Biochemist: The target is a carbonic anhydrase from the Parcubacteria group: MEQHTCKALVLHCIDFRFRKSLAEFLEGKFGDSYDLVSVAGGVKSLVSAIEDNNFILEQIRISNKLHKPEVFILIQHEDCGAYGGSVAFGDFSTEQEAQNQELEKAEAFLKKEFSQPVEKYLAKLSGETIAL

The starting minibinder is: QQQQHLSPKEQKKLEKQFKKILKKAEKKFKGNPSPPDVFMLAQKNGLNQKNAQQLVKQFVKANAAKRKAAKAQQ

Computed backbone of the complex, before any changes:
Amino acid sequence: MEQHTCKALVLHCIDFRFRKSLAEFLEGKFGDSYDLVSVAGGVKSLVSAIEDNNFILEQIRISNKLHKPEVFILIQHEDCGAYGGSVAFGDFSTEQEAQNQELEKAEAFLKKEFSQPVEKYLAKLSGETIAL
Amino acid sequence: QQQQHLSPKEQKKLEKQFKKILKKAEKKFKGNPSPPDVFMLAQKNGLNQKNAQQLVKQFVKANAAKRKAAKAQQ
Repeated sequence: MEQHTCKALVLHCIDFRFRKSLAEFLEGKFGDSYDLVSVAGGVKSLVSAIEDNNFILEQIRISNKLHKPEVFILIQHEDCGAYGGSVAFGDFSTEQEAQNQELEKAEAFLKKEFSQPVEKYLAKLSGETIAL
Repeated sequence: QQQQHLSPKEQKKLEKQFKKILKKAEKKFKGNPSPPDVFMLAQKNGLNQKNAQQLVKQFVKANAAKRKAAKAQQ
């Protein structure tokens, strides 16, 4: 008996400036077939976790158990307040590389427990979403 | 730009501050500081925004080099 499964579990930031562009990006890839975990700082919530009792990790576990997503989608964004905004980096090249490093840490962390492939993205204020 | 106008002595002092701040970050975050941790710690330790940005740039670049080296050994 097929109950309800989805194609993806998505983790991104709450920043409203990216809501429309990310929704369009995700709808294009998966339609409505994705779970969404939206939290301030996106993957910062995973890579700054101190203990195994990470609340965001538990949401991912629930999605995995109940909906069996086929892929994990990790999206960071330009000018993230949890990272001090773009000003913390001085230029976009540094900001992109820093967010890529955060995404790689999150990917490595998830791969310890989950077998799904992980896709990594950076959303720009322009509305473009860059695969990393 | 501040580091472009620094004397050799002033540049050496700044690099010494960078090393101290990175060491503090490593200790405070148990070997896993993130770029925002470094930026915030730099400002807390008296670096102006421009120098804190420069430190973050050096930190990000160093991590990229470590990642590249690690993948080459894979």

Structural biologist: All structures and outcomes here are computed predictions, with no binding measurements behind them.

Biochemist: The first step edits the binder with Gln53Phe and Asn63His. Gln53 hydrogen-bonds to the backbone of target Val87 and rests against Gly90, while Asn63 grazes target Gln101. What happens to the strength of the complex?

Structural biologist: It is predicted to weaken greatly, and the binder cannot be placed reliably. Phenylalanine cannot make glutamine's side-chain hydrogen bond, which may matter, but either edit could be responsible.

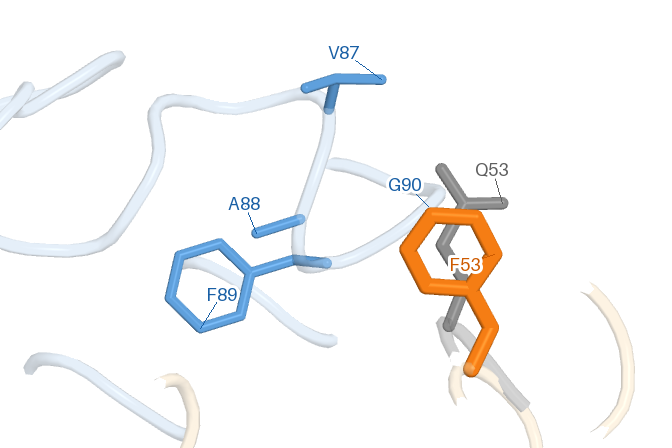
Gln53Phe beside target Val87 and Gly90, with the old side chain gray, the new one orange and target residues blue. Dashes in these pictures mark polar contacts in a single prediction; some don't hold up in repeat predictions, and the text doesn't count them.

Biochemist: Next come Pro36Val and Arg67Lys. Pro36 touches target Tyr83, and Arg67 forms a salt bridge with target Glu104. The effect on binding?

Structural biologist: Positive, in the prediction, so both edits enter the baseline. Val36 and Lys67 keep those contacts, and binder Pro35 gains one with target Glu102. Removing a proline may let the second helix settle better, though the edits are not separated.

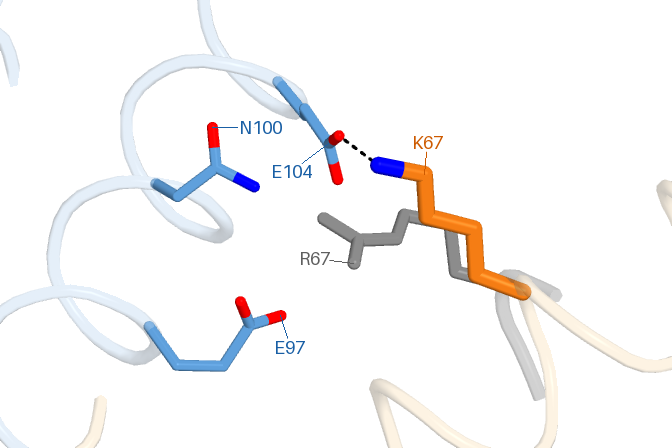
Arg67Lys near target Glu97, Asn100 and Glu104.

Biochemist: Take Pro35Phe with Ala64Asn. Pro35 nestles against target Phe89, Ala98 and Glu102; Ala64 skims target Glu97 and Gln101. Is affinity likely to rise or fall?

Structural biologist: It is expected to fall sharply. Yet Phe35 adds target Tyr83 and Gln99 to its partners, and Asn64 hydrogen-bonds to Glu97 and Gln101. The contacts do not explain this loss.

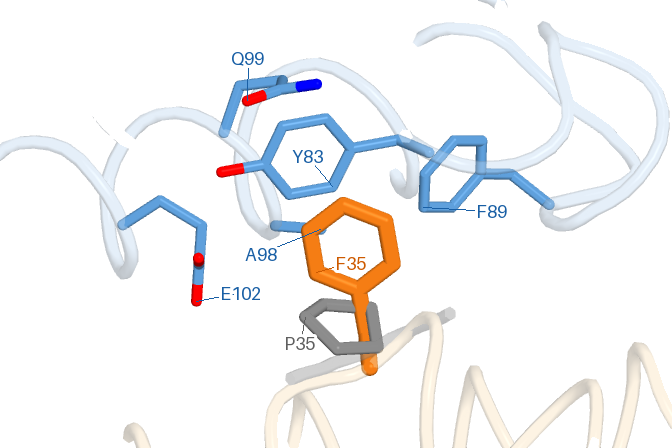
Pro35Phe among target Tyr83, Phe89, Ala98, Gln99 and Glu102.

Biochemist: Are Phe39Ala and Asn63Leu favourable? Phe39 lies against target Ala88, and in this baseline Asn63 hydrogen-bonds to target Gln101.

Structural biologist: No, they are predicted to be unfavourable. Ala39 has no lasting contact, and Leu63 only brushes Gln101. The binder shifts, gaining some contacts but losing others, including its Asn32 hydrogen bond to target Lys105. The ring, the amide or both may help hold it in position.

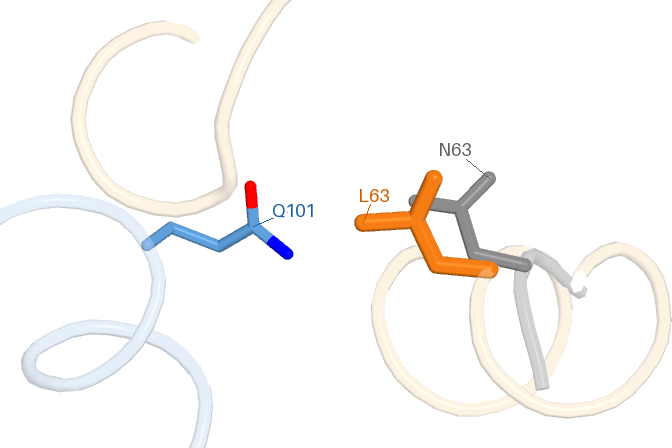
Asn63Leu beside target Gln101, with the old binder overlaid on the new pose.

Biochemist: Now Asn32Ser and Val56Ala. Asn32, in a loop, hydrogen-bonds to target Lys105 and the Val47 backbone; Val56 leans on target Phe89. What does this do to the complex?

Structural biologist: It weakens the modelled complex considerably. Ser32 keeps only a backbone hydrogen bond to Lys105, Ala56 just grazes target Ala88, and binder Pro35 loses target Glu102. Both replacements may be too short for the original contacts.

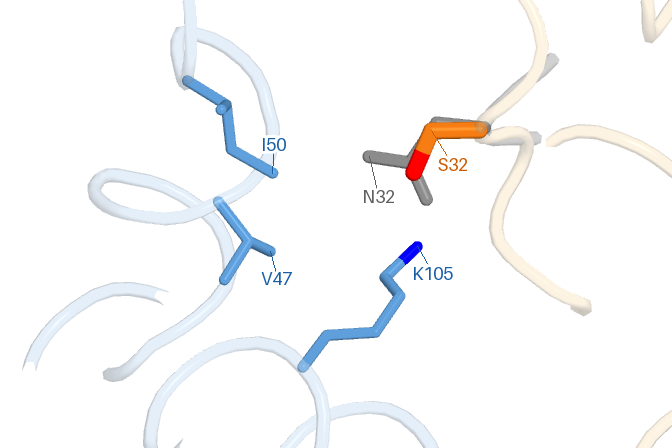
Asn32Ser near target Val47, Ile50 and Lys105.

Biochemist: Asn32Gln alters that same Lys105 partner, alongside Val60Gln. Val60 sits against target Thr94, Glu97 and Ala98, with a backbone hydrogen bond to Gln101. The effect, briefly?

Structural biologist: Strongly negative for predicted binding, with no dependable placement. Valine's compact site may not accommodate a longer polar chain, although the loop edit could also contribute.

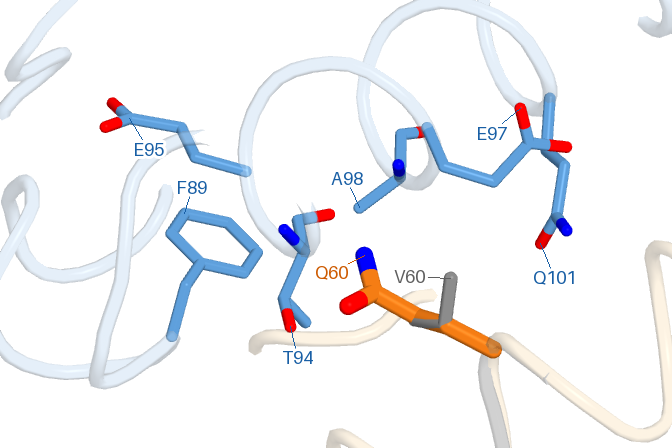
Val60Gln overlaid on the baseline pose, near target Thr94, Glu97, Ala98 and Gln101.

Biochemist: Consider Asn32Leu and Val56Leu, again at the positions facing target Lys105 and Phe89. Does the variant gain or lose affinity?

Structural biologist: It is expected to lose a great deal. Leu32 retains just a backbone hydrogen bond to Lys105. Leu56 still meets Phe89, but binder Val36 replaces Pro35 against that ring, and binder Gln53 leaves target Gly90. The missing amide or the rearranged packing could be the cost.

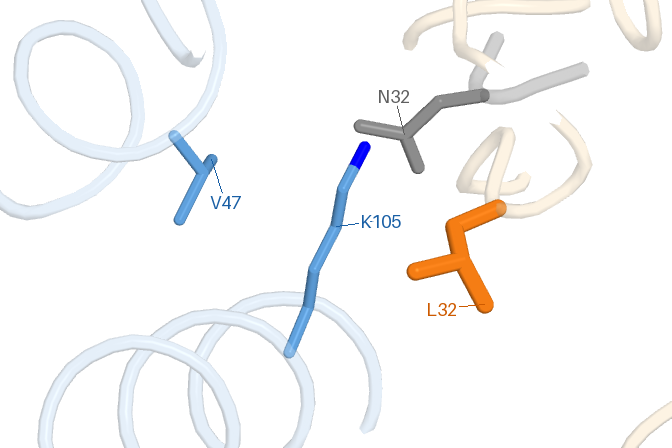
Asn32Leu beside target Val47 and Lys105.

Biochemist: Is Phe18Lys with Phe39Tyr a favourable step? Phe18, in the first helix, has no stable target contact, while Phe39 touches target Ala88.

Structural biologist: Yes, predicted binding improves, and both join the baseline. Lys18 makes no lasting contact either, and Tyr39 stays against Ala88. Both make the binder more polar, but the contacts leave the gain unexplained.

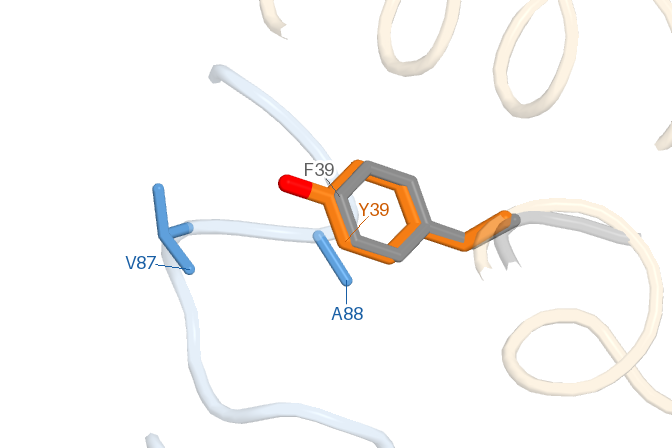
Phe39Tyr beside target Val87 and Ala88.

Biochemist: What do Phe29Tyr and Val36Gly do to the strength of the complex? Phe29 rests on target Ile50, and Val36 on target Tyr83.

Structural biologist: Nothing notable is predicted, so the baseline stands. Tyr29 loses Ile50, and Gly36 hardly reaches Tyr83. However, binder Ser34 now meets Tyr83 and binder Asp37 forms a salt bridge with target Lys44, which may compensate.

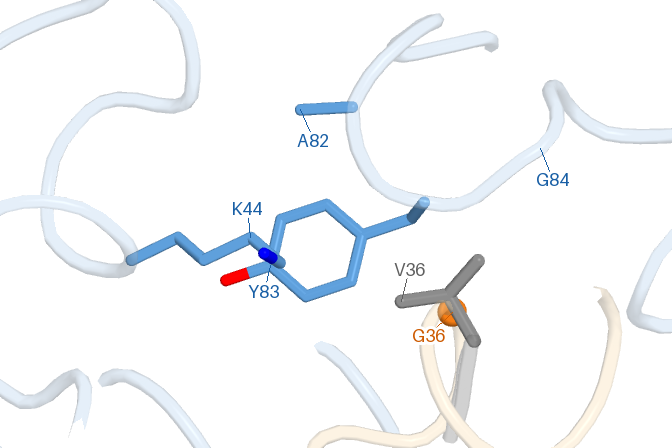
Val36Gly near target Lys44, Ala82 and Tyr83.

Biochemist: Next are Asn32Val and Asn63Gln. These asparagines hydrogen-bond to target Lys105 and Gln101, respectively. In a word?

Structural biologist: Negative, and heavily so in the prediction. Both hydrogen bonds give way to glancing contact. Valine has no amide, and glutamine may carry its amide too far out.

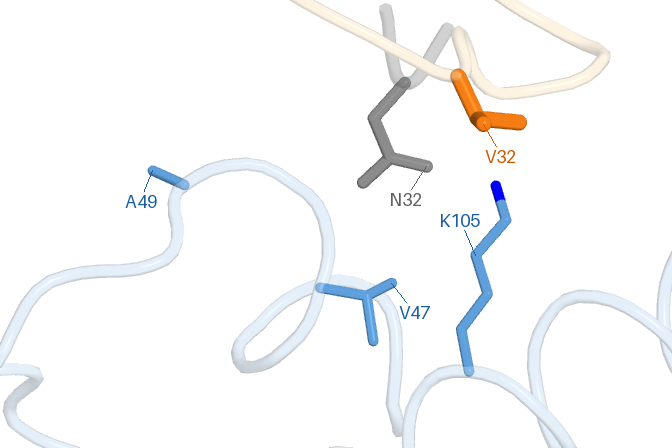
Asn32Val near target Val47, Ala49 and Lys105.

Biochemist: Assess Phe29Ala with Tyr39Phe, where the baseline residues touch target Ile50 and Ala88. Is affinity gained or lost?

Structural biologist: Probably neither; computed affinity holds, and the edits are not kept. Ala29 loses Ile50, while Phe39 maintains the Ala88 contact. This suggests that the Ile50 contact and the tyrosine hydroxyl are dispensable.

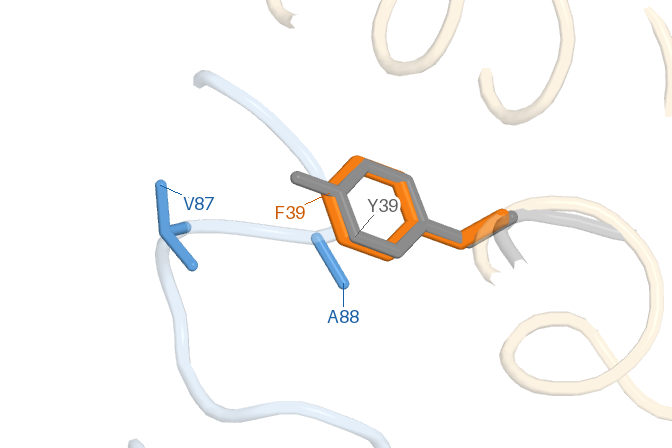
Tyr39Phe beside target Val87 and Ala88.

Biochemist: Would Lys57Gln with Val60Ala be favourable? Lys57 forms a salt bridge with target Asp91 and touches Thr94; Val60 lies against target Glu97 and Ala98.

Structural biologist: No, the prediction is very unfavourable and gives no trustworthy arrangement. Removing both a charge pair and nonpolar bulk plausibly loosens the binder's third helix from the target.

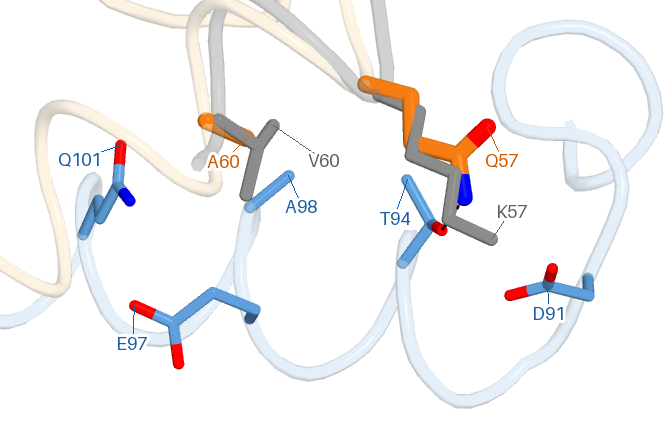
Val60Ala and Lys57Gln near target Asp91, Thr94, Glu97 and Ala98.

Biochemist: Suppose Val60Ala comes with Asn32Ser, shortening the partners of target Ala98 and Lys105. What happens to the complex?

Structural biologist: It is predicted to be much weaker, and the binder's position becomes uncertain. Keeping binder Lys57 is evidently not enough, though neither edit is isolated here.

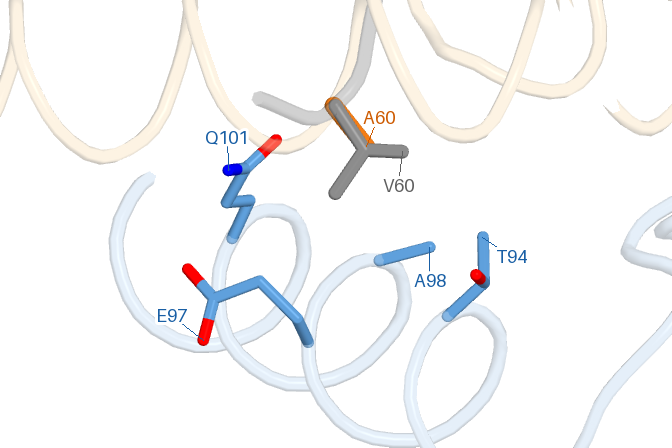
Val60Ala overlaid on the baseline pose, near target Glu97, Ala98 and Gln101.

Biochemist: Asn32Tyr and Lys57Thr change the residues that bond to target Lys105 and Asp91. What is the effect on binding?

Structural biologist: Markedly negative, as modelled. Tyr32 only skims Lys105, and Thr57 hydrogen-bonds to target Thr94 without the salt bridge. That new bond seems a poor exchange for the lost interactions.

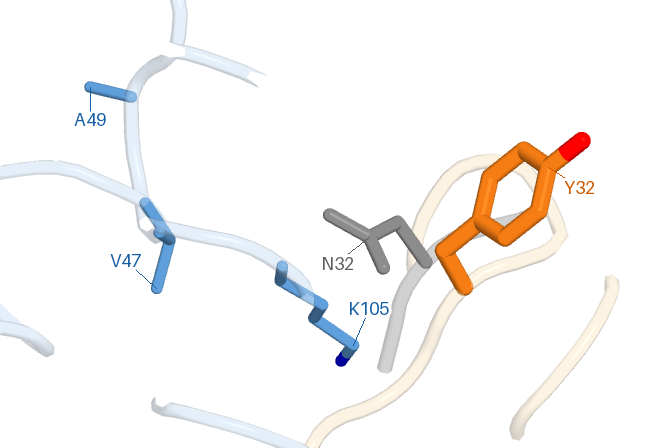
Asn32Tyr near target Val47, Ala49 and Lys105.

Biochemist: Now Ser34Asn and Val60Ser. Ser34, in the loop, lightly touches target Tyr83, Glu102 and Lys105; Val60 meets target Glu97 and Ala98. Is affinity likely to rise or fall?

Structural biologist: A steep fall is predicted, with no reliable binding geometry. Serine may be too small and polar to replace valine, and asparagine may crowd the loop.

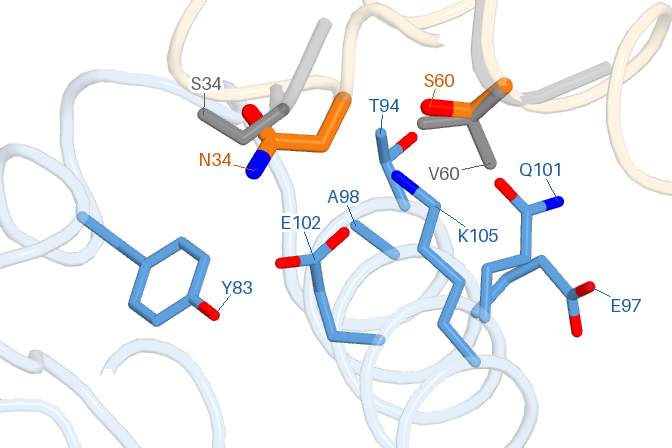
Val60Ser and Ser34Asn overlaid on the baseline pose, near target Tyr83, Glu97, Ala98 and Glu102.

Biochemist: Are Asn32Gln and Pro33Asp favourable? Both original residues hydrogen-bond to target Lys105, Pro33 through its backbone.

Structural biologist: No, predicted binding is far poorer. Asp33 keeps the backbone bond, but Gln32 scarcely meets Lys105. A nearby negative charge apparently cannot replace a well-placed amide, and losing proline may also loosen the loop.

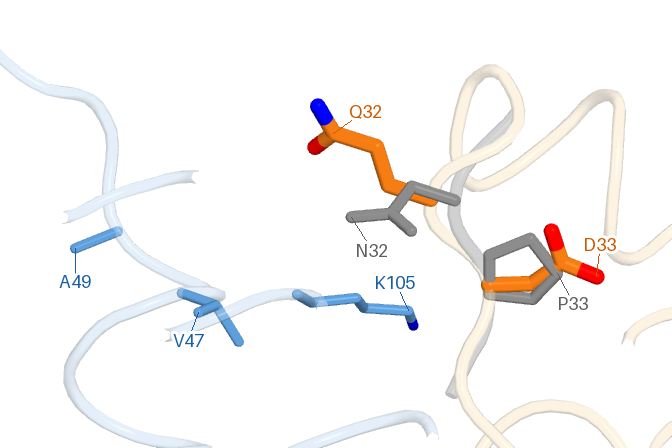
Asn32Gln and Pro33Asp near target Val47, Ala49 and Lys105.

Biochemist: Pair Asn32Gln with Lys67Asn instead. Asn32 bonds to target Lys105, and Lys67 forms the salt bridge with target Glu104. What does that do to the complex?

Structural biologist: It weakens it in the prediction, though less severely. Both new residues make only marginal contacts. Binder Lys71 takes over the Glu104 salt bridge, which may cushion the loss.

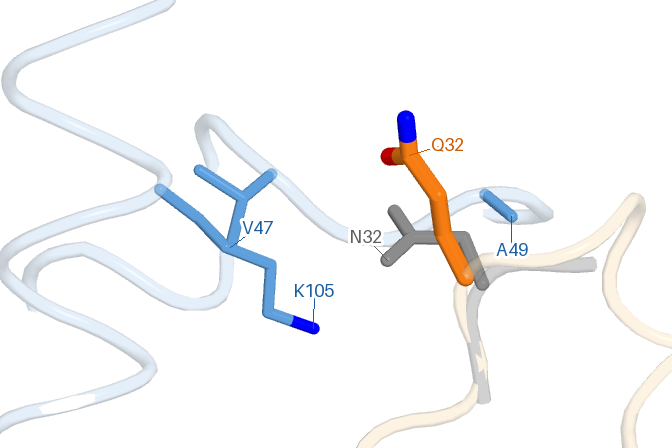
Asn32Gln near target Val47, Ala49 and Lys105.

Biochemist: How about Ser34Ile with Val56Ile? Ser34 grazes target Tyr83, Glu102 and Lys105, and Val56 sits on target Phe89. In a word?

Structural biologist: Negative, by a wide computed margin. Ile34 presses against target Lys44, Ser48 and Glu102, and Ile56 keeps Phe89. These contacts offer no clear explanation, although the extra bulk may fit poorly.

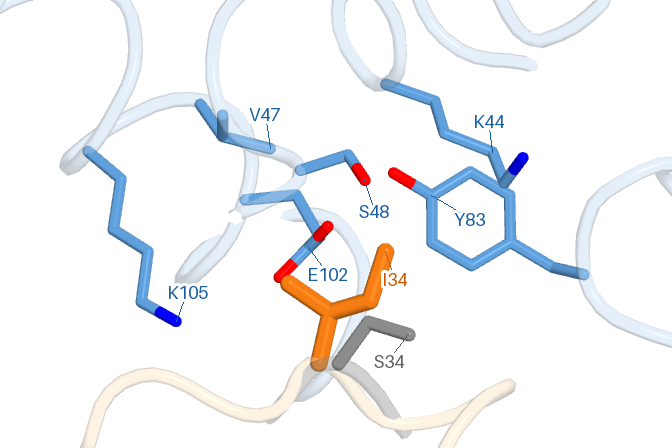
Ser34Ile among target Lys44, Ser48, Tyr83 and Glu102.

Biochemist: Assess Ser34Thr with Lys67Val, changing that lightly touching serine and the partner of target Glu104. Gain or loss?

Structural biologist: A large loss of affinity is expected. Val67 cannot form the salt bridge, and Thr34 merely brushes target Glu102. Binder Pro33 loses its bond to target Lys105, and binder Pro35 loses Glu102, so a disturbed loop may add to the cost.

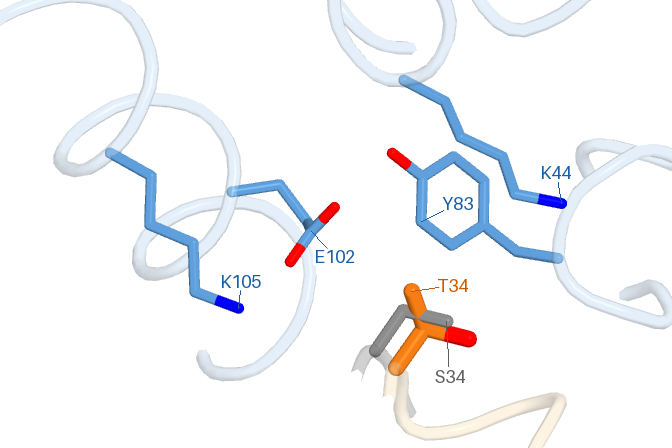
Ser34Thr near target Lys44, Tyr83, Glu102 and Lys105.

Biochemist: Which design comes out best overall?

Structural biologist: The baseline carrying Phe18Lys, Pro36Val, Phe39Tyr and Arg67Lys. It has a confidently modelled interface and is predicted to be far better than the start: QQQQHLSPKEQKKLEKQKKKILKKAEKKFKGNPSPVDVYMLAQKNGLNQKNAQQLVKQFVKANAAKKKAAKAQQ

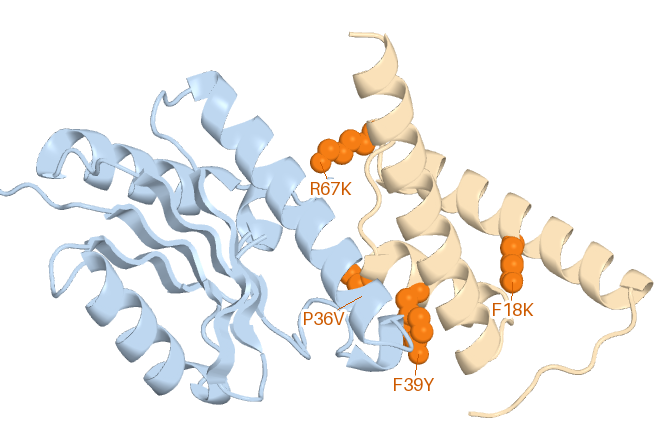
The whole final complex, with the target pale blue, the binder pale orange and side chains that differ from the start as orange spheres.

Biochemist: So what does this target want from a binder?

Structural biologist: Since the edits come in pairs, individual preferences are inferences. In the binder's loop, the predictions favour Asn32 and the Pro33 backbone bonding to target Lys105, followed by a small Ser34. In the second helix, they favour Pro35 against target Phe89, Ala98 and Glu102, Val36 by target Tyr83, and an aromatic residue at 39 over target Ala88.

Along the third helix, they favour compact nonpolar side chains: Val56 on target Phe89, and Val60 on target Glu97 and Ala98. Around these, the amides of binder Gln53 and Asn63 bond to the target's Val87 backbone and Gln101, while binder Lys57 and Lys67 supply positive charges for target Asp91 and Glu104.

Binder positions 29 and 36 appear tolerant. The predictions argue against replacing Asn32 or Val60, resizing Val56, enlarging positions 34 or 35, or removing the salt bridges, even when a replacement makes additional contacts.